# Side-chain changes in a nanobody against a HigB family toxin

The target is a type II toxin-antitoxin system HigB family toxin from Pasteurellaceae.

Target sequence: MIILGKNKLYAYVKKHPNAKSSIEDWIAIMETVQFKKPQDIKDCFRSVDFLAKNHCIFNISGNNHRLFVKVVYVAGNMIVRWIGTHSEYDKVDFNKLIDKGESNETIN

Starting nanobody, numbered sequentially along the chain: QVKLQESGGGLVQPGESLTLSCAVSVRISLSMLLGWYRQAPGKQREMVASIIGIRKTNYLDSVKGRFTVSRDNTKNTVKLQMNSLKPEDTAIYYCNADKRSLYTGDDYWGQGTQVTVSS

None of these nanobodies has been made or assayed, so every structure and binding effect is a prediction.

## 1. Ser31→His and Arg100→Ser

With Ser31→His in CDR1 and Arg100→Ser in CDR3, the design ranks far lower than the starting nanobody, which remains the parent sequence. In the parent, binder Ser31 hydrogen-bonds to target Asp25 and rests against it, while binder Arg100 lies on target Thr32. The variant cannot be placed reliably on the toxin. Histidine may crowd a small space, or serine may be too short to replace arginine, but the pair does not separate these effects.

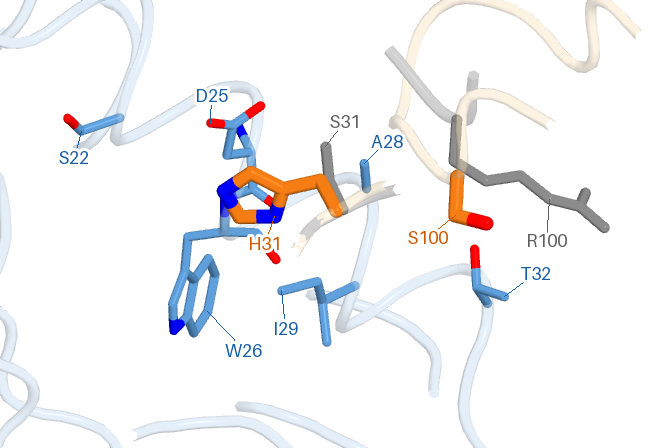
Ser31→His and Arg100→Ser laid onto the parent's pose, with old side chains gray, new ones orange, and target residues, including Asp25 and Thr32, blue. Each close-up shows one of several predicted models, with close polar atoms joined by dashes; the text goes by what most predictions agree on, which may be fewer bonds.

## 2. Ser29→Gly and Lys56→Leu

Ser29→Gly in CDR1 and Lys56→Leu in CDR2 leave computed binding about the same, and neither is kept. Binder position 29 loses only a glancing contact with target Asp25. Leu56 preserves the lysine's backbone hydrogen bond to target Asp43 and its packing against Asp40, Asp43 and Cys44, while trading target Val33 for Phe35. This suggests that the lysine's charge is dispensable. Elsewhere, binder Leu33 meets target Thr32, and binder Tyr103 contacts target Glu24 and hydrogen-bonds to its backbone, without net benefit.

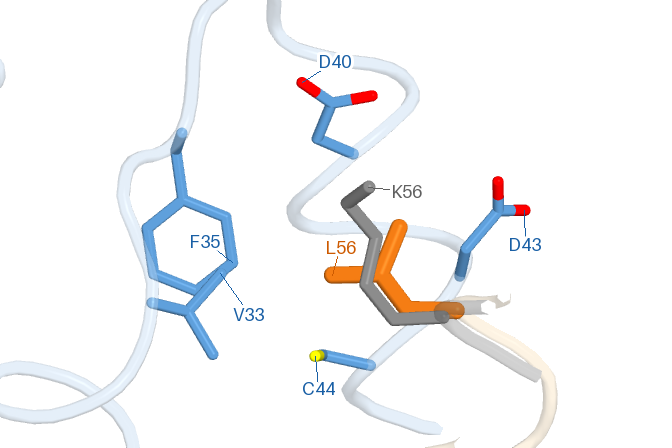
Lys56→Leu beside target Val33, Phe35, Asp40, Asp43 and Cys44.

## 3. Asp106→Ser

The design carrying Asp106→Ser in CDR3 ranks about level with the parent sequence, which stays in place. Neither side chain makes a lasting contact with the toxin, so the negative charge here appears to matter little.

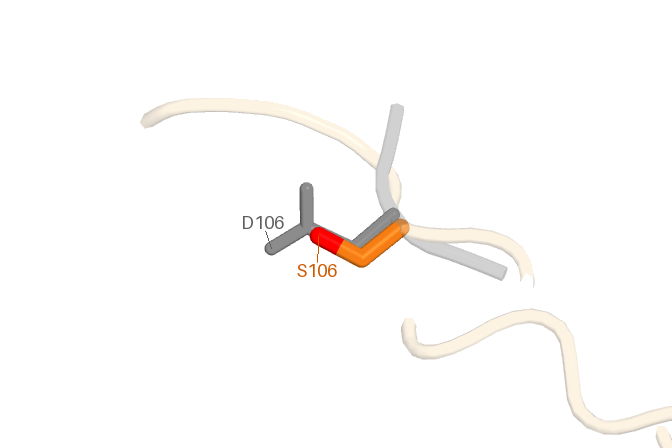
Asp106→Ser, with no target residue near enough to draw.

## 4. Leu33→Asn and Gly53→Trp

Combining Leu33→Asn in CDR1 with Gly53→Trp in CDR2 gives a far poorer predicted binder, and both changes are dropped. In the parent sequence, Leu33 has no persistent target contact and Gly53 only grazes target Asp43 and Cys44, yet the variant has no dependable bound arrangement. One change makes a hydrophobic position polar, and the other puts a large ring where there was no side chain. Either could be responsible.

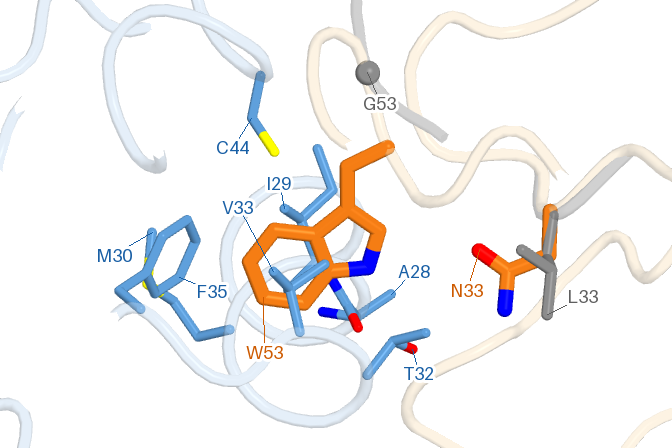
Leu33→Asn and Gly53→Trp laid onto the parent's pose, near target Ile29, Thr32, Val33 and Cys44.

## 5. Leu33→Ser

With Leu33→Ser alone, computed binding goes down sharply, so leucine stays. No convincing complex emerges, and the parent's contacts do not explain the loss. Leucine may support the nanobody's own binding loops, or provide a nonpolar surface near target Thr32, which it touches in design 2. A small polar serine would serve poorly in either role.

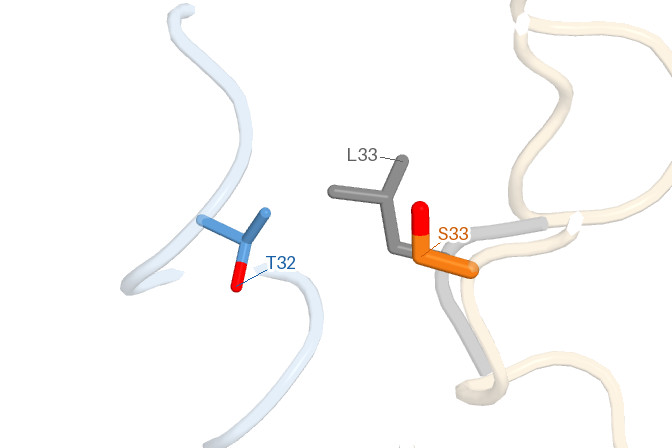
Leu33→Ser near target Thr32.

## 6. Gly53→Trp

Gly53→Trp on its own is far inferior by the score and is discarded. The glycine's light touch on target Asp43 and Cys44 gives way to an uncertain placement of the whole nanobody. In the parent sequence, neighbouring Ile54, Arg55 and Lys56 all form backbone hydrogen bonds with target Asp43. Such pairing needs the main chains to approach closely, which tryptophan plausibly prevents through its bulk or by altering the loop's shape. Both positions changed in design 4 are therefore sensitive individually.

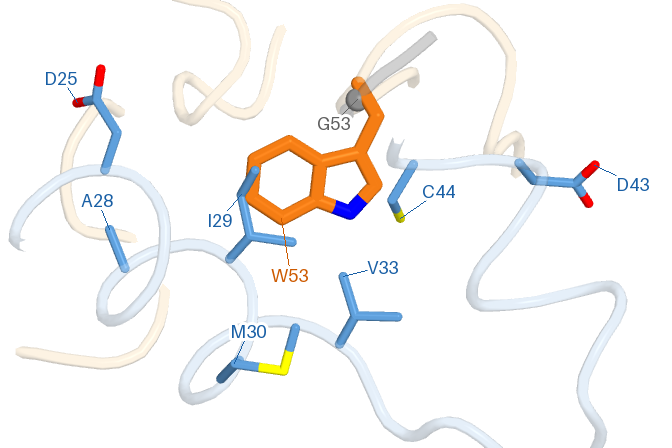
Gly53→Trp laid onto the parent's pose, among target Ile29, Val33, Asp43 and Cys44.

## 7. Lys56→Tyr and Asp107→Glu

Lys56→Tyr in CDR2 and Asp107→Glu in CDR3 produce a better predicted binder, which becomes the parent sequence. Like the lysine, Tyr56 lies against target Val33, Asp40, Asp43 and Cys44 and keeps the backbone bond to Asp43. Binder position 107 has no stable target contact before or after, and binder Ile52 loses its contact with target Val33.

A broad, rigid ring may cover this patch better than a flexible lysine or the smaller leucine of design 2. That makes tyrosine the likelier contributor, although the two changes are not tested apart.

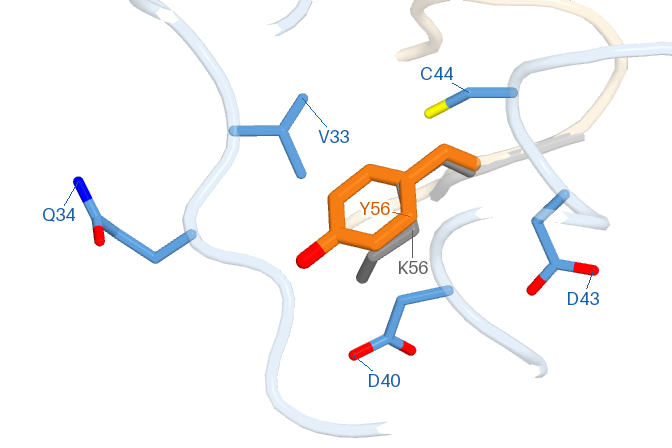
Lys56→Tyr beside target Val33, Gln34, Asp40, Asp43 and Cys44.

## 8. Asp98→Gln

Computed binding goes up with Asp98→Gln in CDR3, and the change joins the parent sequence. Neither residue engages the target steadily, but binder Ile52 regains its packing against target Val33. The benefit is presumably indirect. A neutral amide may settle the loops differently, or ease long-range repulsion from an acidic face of the toxin.

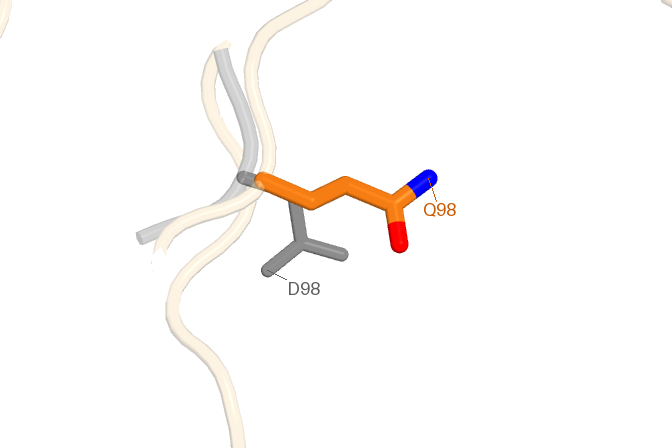
Asp98→Gln, with no target residue within drawing distance.

## 9. Gly53→Leu and Tyr56→Phe

The CDR2 pair Gly53→Leu and Tyr56→Phe ranks far lower and is not carried forward. The parent's arrangement, with Gly53 skimming target Asp43 and Cys44 and Tyr56 resting on them, is replaced by no trustworthy alternative. Phenylalanine keeps the ring and lacks only the hydroxyl, whereas leucine adds bulk where tryptophan was already harmful. Position 53 is thus the stronger suspect, though a role for the hydroxyl cannot be excluded.

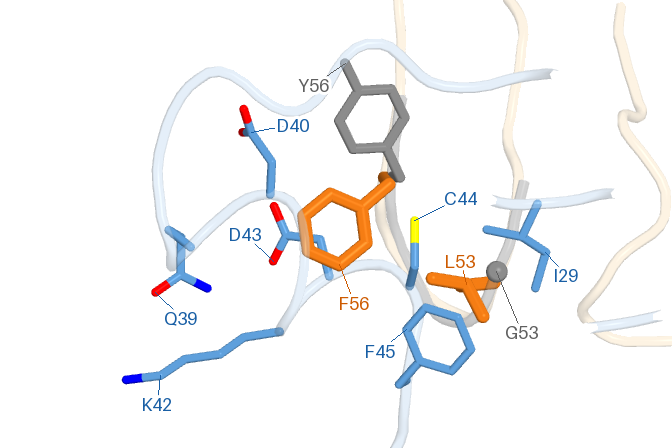
Gly53→Leu and Tyr56→Phe laid onto the parent's pose, near target Ile29, Asp40, Asp43 and Cys44.

## 10. Leu30→Ile and Gly105→Val

With Leu30→Ile in CDR1 and Gly105→Val in CDR3, the design is superior by the score and becomes the parent sequence. Leu30 only brushes target Ile29 and Cys44, whereas Ile30 settles against Ile29. Branching closer to the backbone may suit this hydrophobic spot on the target helix.

Val105, like the glycine before it, has no regular partner on the toxin, but binder Arg100 gains a contact with target Glu31. Valine could be stiffening CDR3, so the gain may come from either loop.

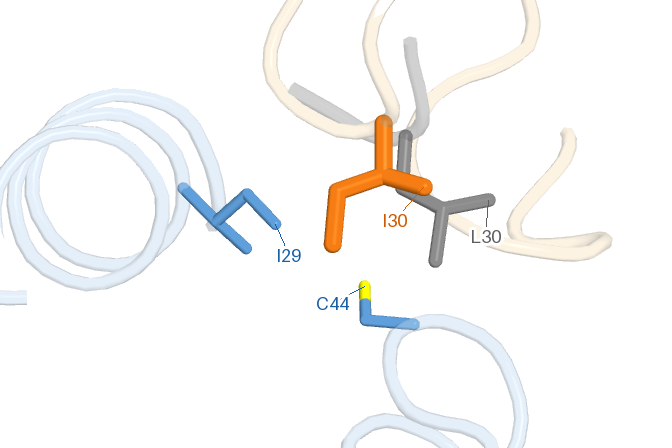
Leu30→Ile beside target Ile29 and Cys44.

## 11. Leu102→Glu

Leu102→Glu in CDR3 makes no appreciable difference to computed binding and is not retained. Both side chains make only marginal contact with target Tyr10. Such indifference to exchanging a hydrocarbon for a charge suggests a position on the rim of the interface.

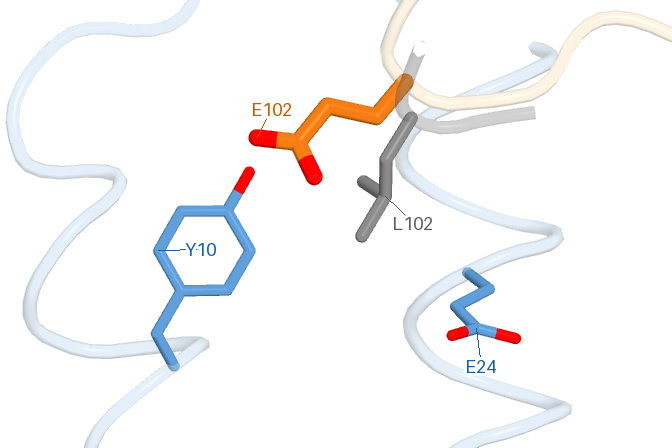
Leu102→Glu near target Tyr10 and Glu24.

## 12. Asn58→Gln and Leu102→Glu

Pairing Asn58→Gln in CDR2 with Leu102→Glu gives a comparable predicted binder, and the parent sequence stands. Glu102 again just reaches target Tyr10. Lengthening the amide at binder position 58 creates no steady contact where asparagine had none, consistent with the unchanged ranking.

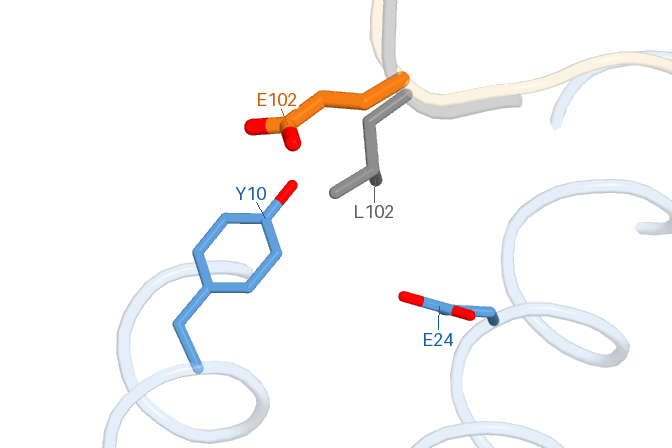
Leu102→Glu in the paired design, near target Tyr10 and Glu24.

## 13. Ser31→Asn and Arg100→Tyr

After Ser31→Asn and Arg100→Tyr, computed binding goes down steeply, and both are rejected. In the parent sequence, Ser31 hydrogen-bonds to target Asp25, while Arg100 lies along target Glu31 and hydrogen-bonds to Thr32. The variant finds no well-defined position on the toxin. Both new residues can form hydrogen bonds, but asparagine needs more room than serine, and tyrosine lacks arginine's charge and flexibility. As in design 1, the cause could lie at either position.

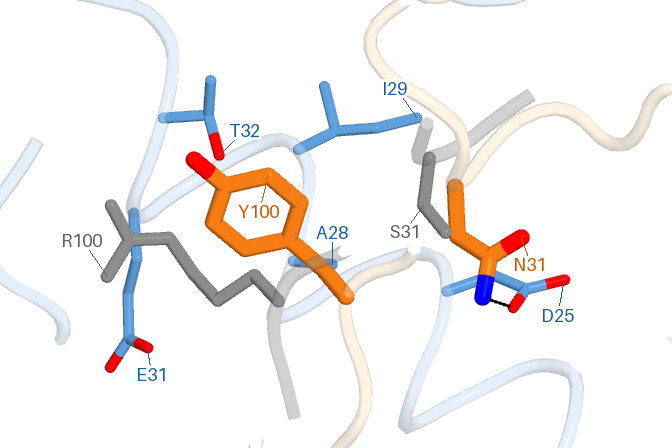
Ser31→Asn and Arg100→Tyr with target Asp25, Ala28, Ile29, Glu31 and Thr32.

## 14. Ser31→Ala and Leu102→Ile

The design with Ser31→Ala and Leu102→Ile is roughly equal by the score, so the parent sequence is kept. Ala31 gives up the hydrogen bond to target Asp25 but still sits against that residue and also meets target Ile29. Binder position 102 shifts its faint contact from target Tyr10 to Glu24. The serine's hydrogen bond thus appears replaceable, perhaps offset by nonpolar packing, and small size may matter more than the hydroxyl.

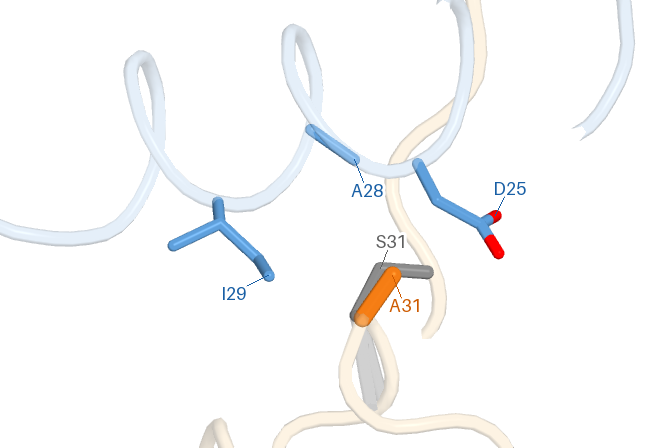
Ser31→Ala beside target Asp25, Ala28 and Ile29.

## 15. Ile30→Tyr and Arg100→Glu

Ile30→Tyr together with Arg100→Glu yields a much poorer predicted binder, and neither is adopted. Tyr30 makes only slight contact with target Ile29, where isoleucine was well seated. Glu100 still hydrogen-bonds to target Thr32 but brings a negative charge close to target Glu31. Lost packing and charge repulsion may both contribute, and keeping the hydrogen bond is not enough to compensate.

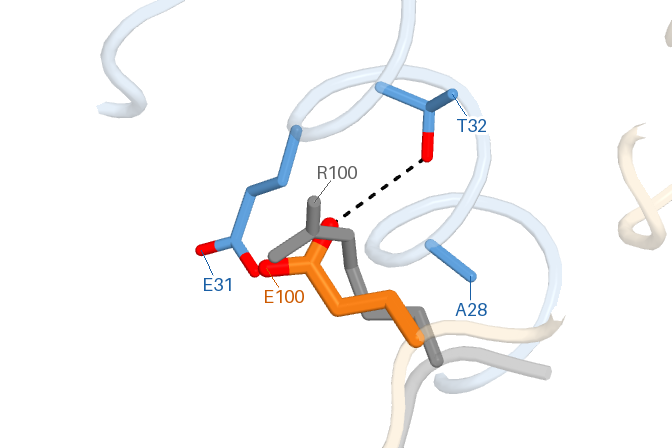
Arg100→Glu near target Ala28, Glu31 and Thr32.

## 16. Arg55→Gly and Asn58→Gln

With Arg55→Gly and Asn58→Gln in CDR2, the design ranks lower, leaving the parent sequence unchanged. Gly55 retains the backbone hydrogen bond with target Asp43 but loses the arginine's salt bridge and packing there. Binder Arg100 also loses its hydrogen bond to target Thr32. Since Gln58 has no steady target contact and is tolerated in design 12, removal of the arginine is the probable cause.

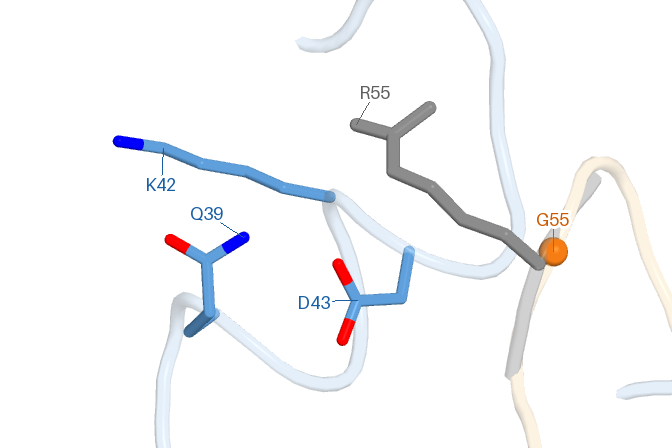
Arg55→Gly beside target Gln39, Lys42 and Asp43.

## The resulting nanobody

Design 10 is the best overall and a far better predicted binder than the start. It carries Leu30→Ile, Lys56→Tyr, Asp98→Gln, Gly105→Val and Asp107→Glu, and its interface is modelled with confidence.

Final sequence: QVKLQESGGGLVQPGESLTLSCAVSVRISISMLLGWYRQAPGKQREMVASIIGIRYTNYLDSVKGRFTVSRDNTKNTVKLQMNSLKPEDTAIYYCNAQKRSLYTVDEYWGQGTQVTVSS

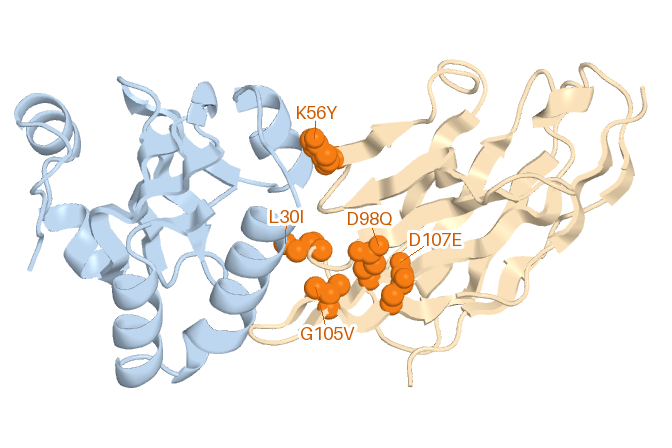
The final complex, with the target pale blue, the binder pale orange, and side chains that differ from the start as orange spheres.

## What this target wants from a binder

The predictions favor a CDR2 whose backbone pairs with target Asp43 and Cys44. Around that pairing, they favor glycine at binder position 53, arginine at 55 for the salt bridge to target Asp43, and probably tyrosine at 56. Binder Ile52 and Ile54, never varied, add hydrophobic packing, the first against target Ile29, Thr32 and Val33 and the second against Cys44, Phe45 and Arg46.

Along the target helix from Asp25 to Thr32, the favored binder has isoleucine at 30, a small serine or alanine at 31, leucine at 33, and arginine at 100 beside target Glu31. Glutamine is preferred to aspartate at binder position 98 despite making no steady contact, while positions 29, 58, 102 and 106 tolerate the changes tried.

The predictions argue against bulk at binder position 53, a small polar residue at 33, and loss of the side chain at 55. Less certainly, because the evidence comes from paired changes, they also disfavor an aromatic ring at 30, larger residues at 31, and replacement of Arg100, including by an acid that would face target Glu31.